The target was the bacterial glycine cleavage system H protein.

Target sequence: MSNPSNLRYAPTHEWAKQDGDVVTIGVTAFAIEQLTEPTYLELPTVGAELKAGDKFGIIESYKSTSDLYSPVAGTVIERNEPLVDDGPTKRKGDPKPVNDDAFGAGWMVKIKLAPGATLEHLLTAAQYDQQLASEGH

Starting nanobody, numbered sequentially along the chain: QVQLQESGGGLVQAGGSLRLSCAASGNIKPIPYVGWYRQAPGKEREFVAAITNDGVTNYADSVKGRFTISRDNAKNTVYLQMNSLKPEDTAVYYCASFFAGYWGQGTQVTVSS

Predicted starting complex, target first:
Amino acid sequence: MSNPSNLRYAPTHEWAKQDGDVVTIGVTAFAIEQLTEPTYLELPTVGAELKAGDKFGIIESYKSTSDLYSPVAGTVIERNEPLVDDGPTKRKGDPKPVNDDAFGAGWMVKIKLAPGATLEHLLTAAQYDQQLASEGH
Amino acid sequence: QVQLQESGGGLVQAGGSLRLSCAASGNIKPIPYVGWYRQAPGKEREFVAAITNDGVTNYADSVKGRFTISRDNAKNTVYLQMNSLKPEDTAVYYCASFFAGYWGQGTQVTVSS
């Protein structure tokens, strides 16, 4: 699976897709390959304010657990509700789309960028691919 | 606990060069993603350049081709070589760990015309 060239990437394996002042966040297919099929996902509430590098969630498989880090500063304005548990209705979340379509249906949150925030600090696909190669993958 | 200390700033004429250093202490492992922001008077901090622990570099468009970031893991130090300096590069330059929230105190770079 190639890493889409229209996205920006964190060294911690989150991707960011910018549409104006709204950024969609997920994890890369490489991250899922290392984690194995996710069984549980925890995401922030809508309205949460994040700084770049803040832990915003947890993703788990039968093999391991990993923290999720926000690549950008801003406010959570939307999350992919079917992926996560819904306490009031007791519906169990289904993170299968993260496994099956990491860069599409597996999206996790949308962030309204803080004033002045940019994605310039994030890696291009070529830079992210270079990092993966240097880490022995 | 990681501490970042910048050095190498100063006054230079347009077209000149400076080399900034950022020494990390308090942790024996290299910091995974370290780089530079800058802030001119009355402006927001803006991203300049960053380097991963494995040597992958990233540059703001405004500095590409003029600035080079590098690291020496034996000294736990990150460098910013700034060439072809312009008055617009005048700012306080901060070393930062982008995902752990550590910031240096800043070093002044002044480029005269």
């Amino acid at each position: 699976m190639s890493n889409p060239s229209n996205l920006r990437y964190a060294p911690t394996h989150e991707w960011a897709k910018q549409d104006g002042d709204v950024v969609t966040i997920g994890v890369t297919a490489f991250a899922i390959e290392q984690l194995t099929e996710p069984t549980y996902l925890e995401l922030p509430t809508v309205g949460a304010e994040l700084k770049a590098g803040d832990k915003f969630g947890i993703i788990e498989s039968y093999k391991s657990t990993s923290d999720l880090y926000s690549p950008v500063a801003g406010t959570v304005i939307e999350r992919n509700e079917p992926l996560v548990d819904d306490g009031p209705t007791k519906r169990k979340g289904d993170p299968k789309p993260v496994n099956d379509d990491a860069f599409g249906a597996g999206w996790m949150v949308k962030i309204k960028l803080a004033p002045g925030a940019t994605l310039e600090h994030l890696l291009t696909a070529a830079q992210y691919d270079q990092q993966l190669a240097s880490e022995g993958h | 606990q990681v501490q970042l200390q910048e050095s190498g700033g100063g006054l230079v004429q347009a077209g000149g060069s400076l080399r900034l250093s950022c020494a990390a202490s308090g942790n024996i492992k290299p910091i995974p993603y370290v780089g530079w922001y800058r802030q001119a008077p009355g402006k927001e901090r803006e991203f300049v350049a960053a380097i991963t622990n494995d040597g992958v570099t990233n540059y703001a468009d405004s500095v590409k081709g003029r600035f080079t970031i590098s690291r020496d893991n034996a000294k736990n130090t990150v460098y910013l070589q700034m060439n072809s300096l312009k008055p617009e590069d005048t700012a306080v330059y901060y070393c930062a760990s982008f995902f752990a929230g550590y910031w240096g105190q800043g070093t002044q770079v002044t480029v005269s015309s």

All structures and binding outcomes here were computed, and none was measured.

## Design 1: positions 33 and 57

The first design changed binder tyrosine 33 to phenylalanine and threonine 57 to lysine. Tyr33, in CDR1, had packed against target Pro11 and Leu123 and hydrogen-bonded to the backbone of His121. Thr57, in CDR2, had bonded to target Gln127 through its own backbone.

With these substitutions, the binder was predicted to bind less tightly than the starting design, which remained the baseline. The variant could not be placed reliably on the target. Losing the tyrosine hydroxyl may have mattered, but the pairing left the cause open.

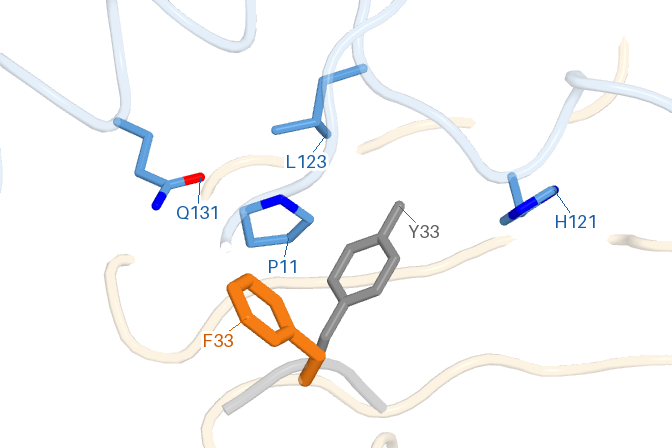
Tyrosine 33 to phenylalanine, laid onto the earlier pose near target Pro11, His121 and Leu123, with the old side chain gray, the new one orange and target residues blue. Dashes in these pictures mark polar contacts in a single prediction; the text follows the consensus of the predictions, so the two can differ.

## Design 2: position 99

In CDR3, the substitution was phenylalanine 99 to aspartate. The ring had rested against target Ala10, Pro11 and Gly53.

Predicted affinity went down, and no dependable binding arrangement emerged. This largely nonpolar patch probably favored a broad ring and offered little to compensate a carboxylate for leaving water.

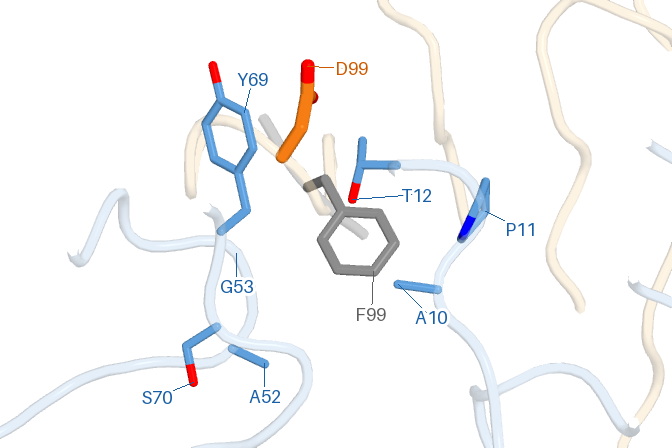
Phenylalanine 99 to aspartate, near target Ala10, Pro11 and Gly53.

## Design 3: positions 33 and 99

This design changed tyrosine 33 to histidine and phenylalanine 99 to methionine. Both original rings had touched target Pro11, with Tyr33 also reaching His121 and Leu123, and Phe99 reaching Ala10 and Gly53.

Relative to the baseline, the pair made a poorer predicted binder, with an uncertain position on the target. Histidine is shorter than tyrosine and methionine lacks a flat face, so either could have loosened the packing around Pro11.

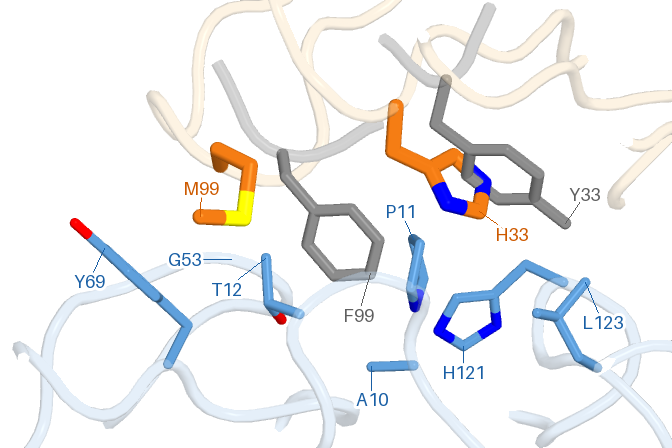
Tyrosine 33 to histidine and phenylalanine 99 to methionine, near target Ala10, Pro11, His121 and Leu123.

## Design 4: positions 52 and 99

Here binder threonine 52 to asparagine accompanied phenylalanine 99 to methionine. Thr52, in CDR2, had only grazed target Gln131, while Phe99 had covered Ala10, Pro11 and Gly53.

Against the baseline, predicted binding was weaker, and the modelled complex was unreliable. Met99 had now appeared in two weaker designs, which suggested that hydrophobicity alone could not replace the ring, although methionine was never tried by itself.

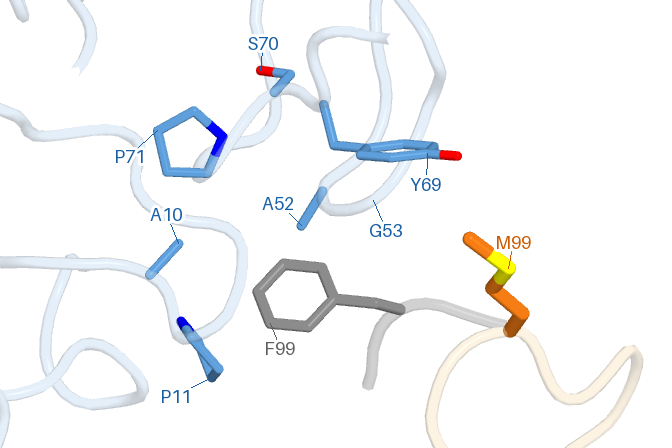
Phenylalanine 99 to methionine, laid onto the earlier pose near target Ala10, Pro11 and Gly53.

## Design 5: position 56

The substitution was valine 56 to threonine, in CDR2. Val56 had nestled against Gln127, Gln130 and Gln131 on a target helix.

Following this substitution, the binder was expected to bind less tightly, and its placement was doubtful. Threonine has nearly the shape of valine but trades a methyl for a hydroxyl. The polar glutamines may therefore have been offering their methylene groups as a nonpolar packing surface.

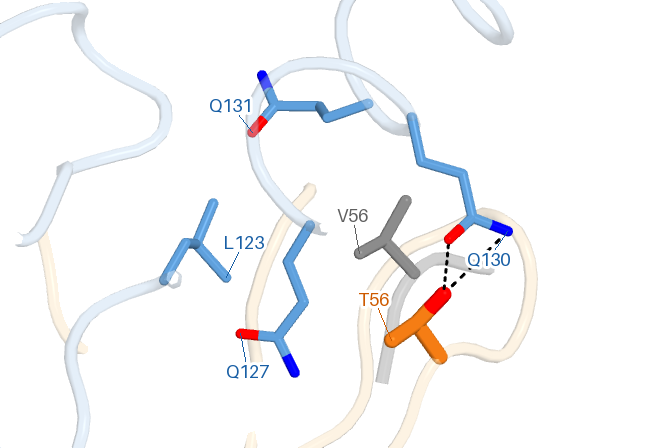
Valine 56 to threonine, near target Gln127, Gln130 and Gln131.

## Design 6: position 56

Next came valine 56 to phenylalanine, which put a ring where the small branched side chain had met the target's helical glutamines.

With phenylalanine, the binder appeared in the prediction to bind less tightly. No trustworthy complex showed the new contacts, but the ring was plausibly too large to fit without pushing CDR2 off the helix.

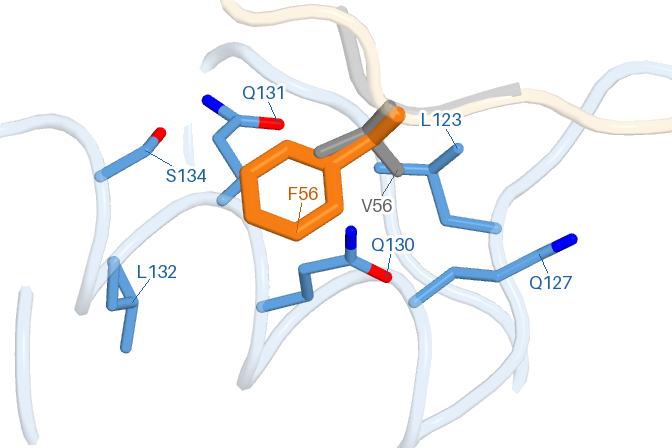
Valine 56 to phenylalanine, laid onto the earlier pose near target Gln127, Gln130 and Gln131.

## Design 7: position 56

This design changed valine 56 to tryptophan, at the same contact with target Gln127, Gln130 and Gln131.

Predicted affinity fell, and the binding mode was unresolved. The indole offered both more surface and a hydrogen-bond donor, but presumably neither made up for its bulk.

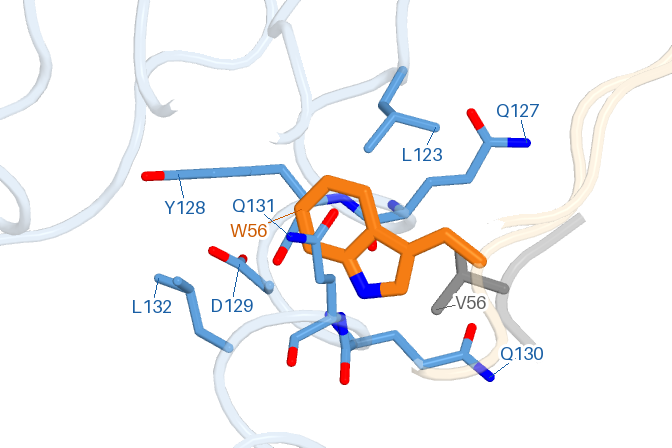
Valine 56 to tryptophan, laid onto the earlier pose near target Gln127, Gln130 and Gln131.

## Design 8: position 33

The substitution was tyrosine 33 to arginine. The tyrosine had combined packing on target Pro11 and Leu123 with a hydrogen bond to the His121 backbone.

This made the nanobody a poorer predicted binder than the baseline, which was still the starting design. No convincing arrangement was found. Arginine can donate hydrogen bonds, but its flexible, charged side chain probably suited the proline and leucine less well than a phenol ring.

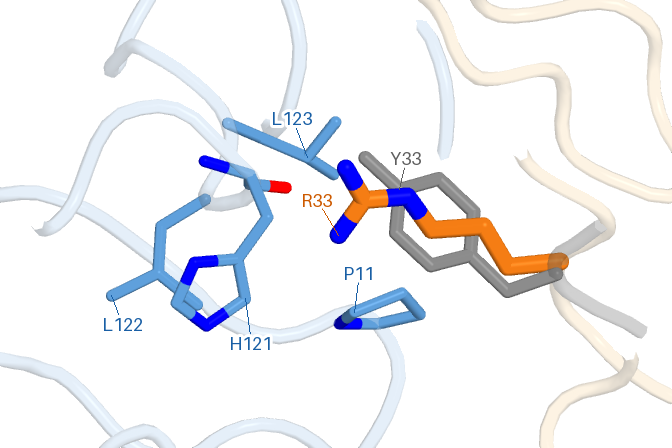
Tyrosine 33 to arginine, laid onto the earlier pose near target Pro11, His121 and Leu123.

## Design 9: position 54

In CDR2, the substitution was aspartate 54 to glycine. Asp54 had touched target Ser134 and lain close to the similarly charged Glu135.

Predicted binding was far stronger, and this design became the baseline. Gly54 only brushed target Gln131 and Ser134, but binder Thr52 now packed against Gln131 and hydrogen-bonded to it. The short aspartate may have held its carboxylate at an awkward spot beside Glu135, so that removing it let the loop settle against the helix.

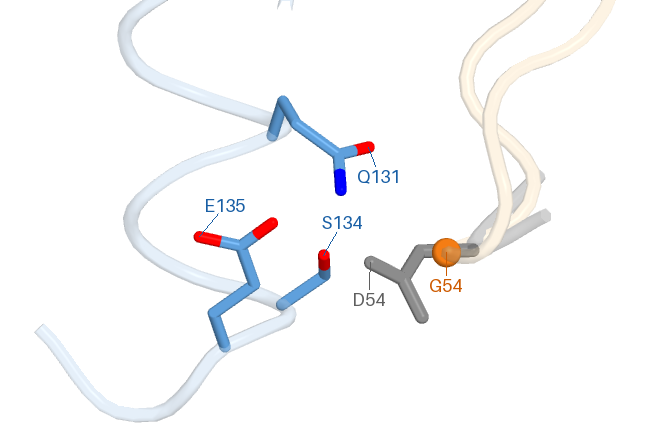
Aspartate 54 to glycine, near target Gln131, Ser134 and Glu135.

## Design 10: position 32

This design changed proline 32 to isoleucine, in CDR1. The proline had made no consistent contact with the target.

Following the substitution, the binder was expected to bind more tightly, and Ile32 was carried forward with Gly54. Ile32 packed against target Pro11, and binder Asn53 gained a hydrogen bond to Gln131. The longer hydrophobic side chain likely extended the nonpolar cover over Pro11, and releasing proline's backbone constraint may also have helped.

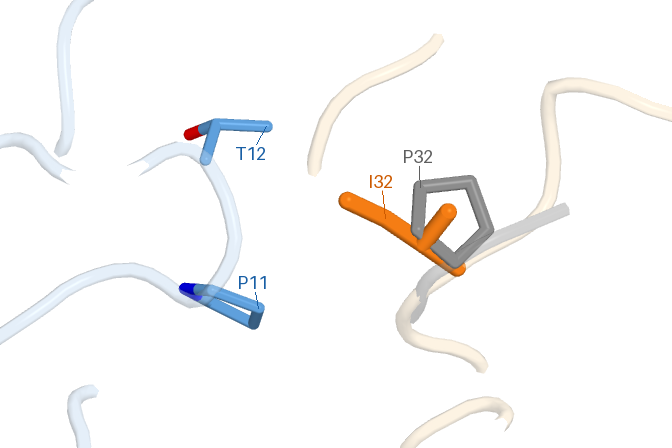
Proline 32 to isoleucine, near target Pro11 and Thr12.

## Design 11: position 56

The substitution was valine 56 to isoleucine, adding a single carbon to the side chain that sat against target Gln127, Gln130 and Gln131.

With isoleucine, the binder was predicted to bind much less tightly, and Val56 stayed. Ile56 touched the same glutamines, and binder Tyr33 gained packing on target His121, but binder Asn58 lost its hydrogen bond to the His121 backbone. Even this small addition seemed to shift the neighboring contacts, suggesting a very close fit around valine.

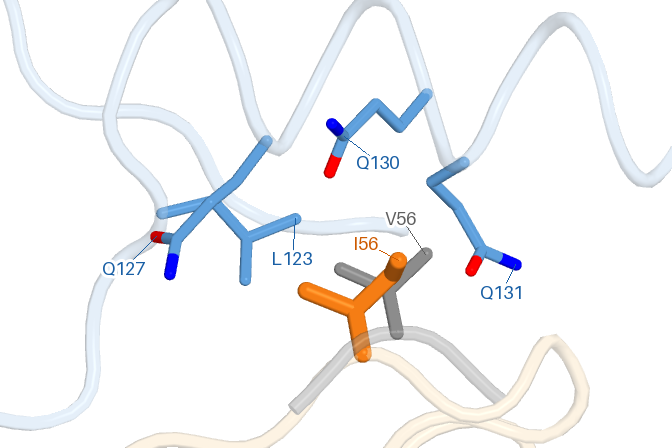
Valine 56 to isoleucine, near target Gln127, Gln130 and Gln131.

## Design 12: positions 30 and 31

This design changed proline 30 to serine and isoleucine 31 to leucine. Neither CDR1 residue had maintained contact with the target.

Predicted affinity went up, and both substitutions entered the baseline. The new residues also stayed clear of the target, while the backbone of binder Asp61, in the framework, gained a hydrogen bond to target Glu120. Local contacts did not explain the improvement. A change in loop shape was possible, but neither substitution could be credited alone.

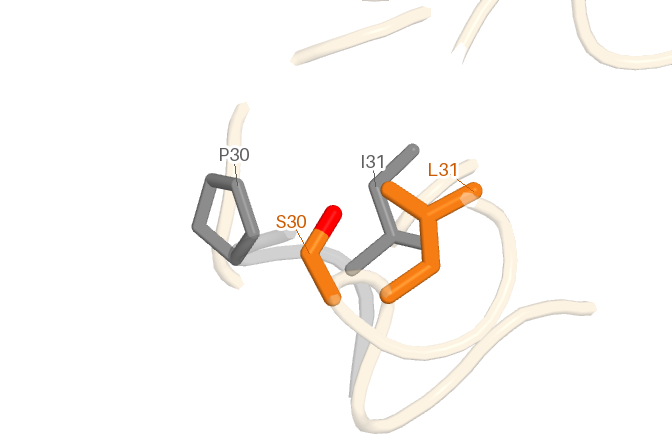
Proline 30 to serine and isoleucine 31 to leucine, with no target residue close enough to be drawn.

## Design 13: positions 54 and 98

Here glycine 54 to glutamate accompanied phenylalanine 98 to isoleucine. Gly54 had lightly touched target Gln131 and Ser134, and Phe98, in CDR3, had leaned on His121.

The pair made a better predicted binder and was carried forward. Glu54 packed against target Gln131, Ser134 and Glu135, Ile98 kept the His121 contact, and binder Phe99 gained contact with Pro71. Glutamate's extra length may have let it lie along the helix while turning its charge away, as aspartate could not. Negative charge was evidently tolerated at position 54, although the gain could have come from either substitution.

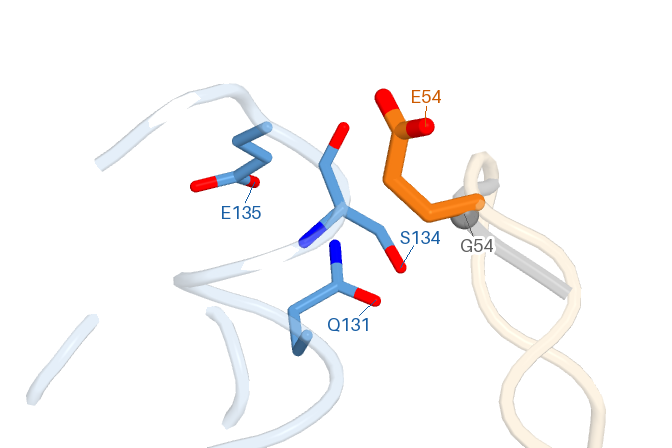
Glycine 54 to glutamate, near target Gln131, Ser134 and Glu135.

## Design 14: position 33

Tyrosine 33 to phenylalanine was now tried alone. Tyr33 had still packed on target Pro11 and Leu123 and bonded to the His121 backbone.

Against the baseline, predicted binding was far weaker, so Tyr33 stayed. Phe33 touched Pro11 and His121 but lost the hydrogen bond and the Leu123 contact. Elsewhere in the binder, Val56 left target Gln131, Ile98 left His121, and Asn58 lost its bond to the Glu120 backbone while gaining one to Gln127. Since only a hydroxyl had been removed, that group likely helped align the whole interface.

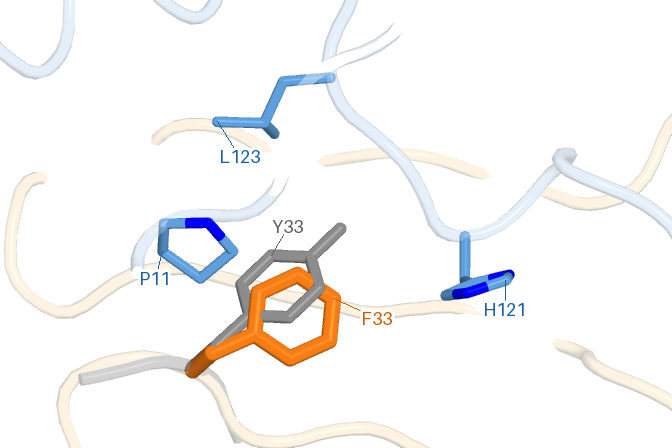
Tyrosine 33 to phenylalanine, near target Pro11, His121 and Leu123.

## Design 15: positions 52 and 98

This design changed binder threonine 52 to asparagine and isoleucine 98 to valine. Thr52 had packed against and hydrogen-bonded to target Gln131, and Ile98 had touched His121.

Following these substitutions, the binder was expected to bind much less tightly, and they were dropped. The complex could not be modelled with confidence. Asparagine may have missed the geometry of the Gln131 bond, or valine may have fallen short of His121.

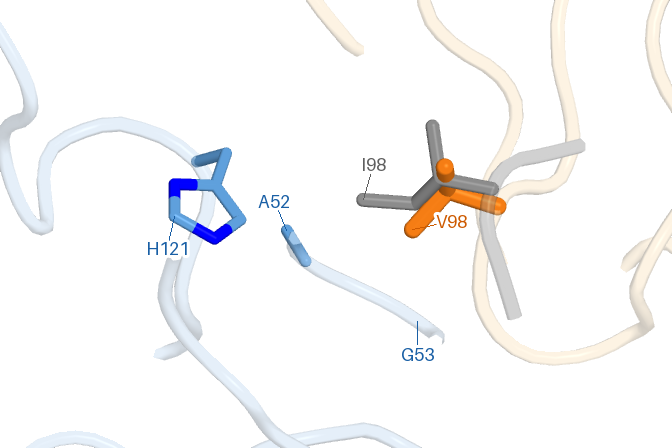
Isoleucine 98 to valine, near target Ala52, Gly53 and His121.

## Design 16: positions 33 and 54

The substitutions were tyrosine 33 to threonine and glutamate 54 to valine. Tyr33 had bridged target Pro11, His121 and Leu123, while Glu54 had lain along Gln131, Ser134 and Glu135.

With this pair, the binder was predicted to bind far less tightly, and the baseline stood. Its placement was again uncertain. Threonine was probably too short to put its hydroxyl where tyrosine's had been, though a cost from Val54 could not be excluded.

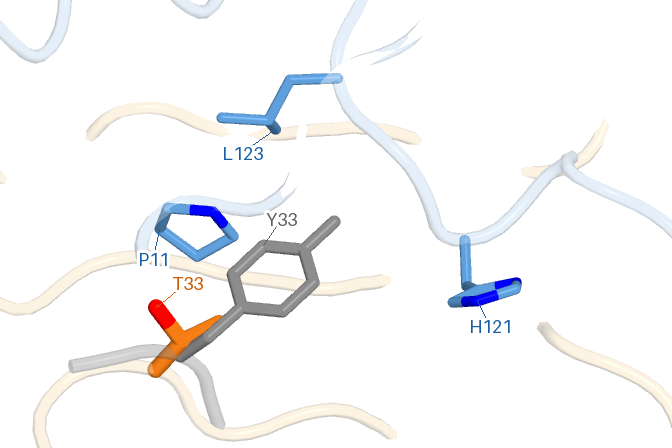
Tyrosine 33 to threonine, laid onto the earlier pose near target Pro11, His121 and Leu123.

## What the predictions favored

Design 13 was the best overall, with a confidently modelled interface and far stronger predicted binding than the start. It carried Ser30, Leu31, Ile32, Glu54 and Ile98.

Final sequence: QVQLQESGGGLVQAGGSLRLSCAASGNIKSLIYVGWYRQAPGKEREFVAAITNEGVTNYADSVKGRFTISRDNAKNTVYLQMNSLKPEDTAVYYCASIFAGYWGQGTQVTVSS

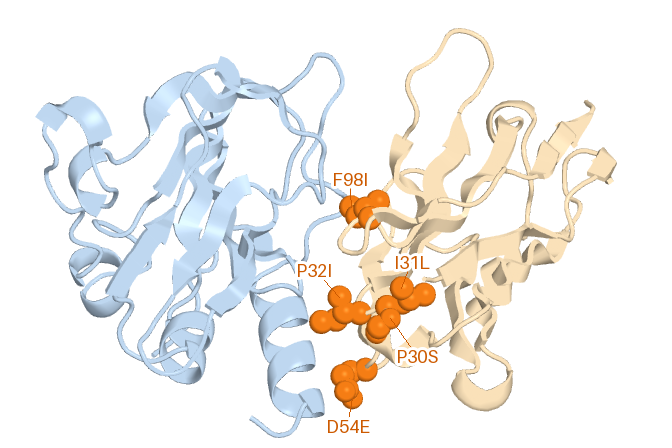
The final complex, with the target pale blue, the binder pale orange and side chains that differ from the start as orange spheres.

Around target Pro11, the predictions favored nonpolar cover from binder Ile32 and the rings of Tyr33 and Phe99, with the Tyr33 hydroxyl available to the His121 backbone. Along the target helix, they favored a small hydrophobic valine at binder position 56, polar Thr52 and Asn53 to bond with Gln131, and glycine or glutamate at position 54, the latter tested only alongside Ile98.

Binder Asn58 bonded to the backbone of target Glu120, His121 and Leu122, while Phe47 and Ile98 packed on His121. Asn58 and Phe47 were never varied, so the case for keeping them rested on contacts alone.

The predictions argued against replacing Tyr33, enlarging Val56 or making it polar, and placing aspartate at position 54 or 99. Asn52 and Met99 were also suspect, though each was seen only in combination.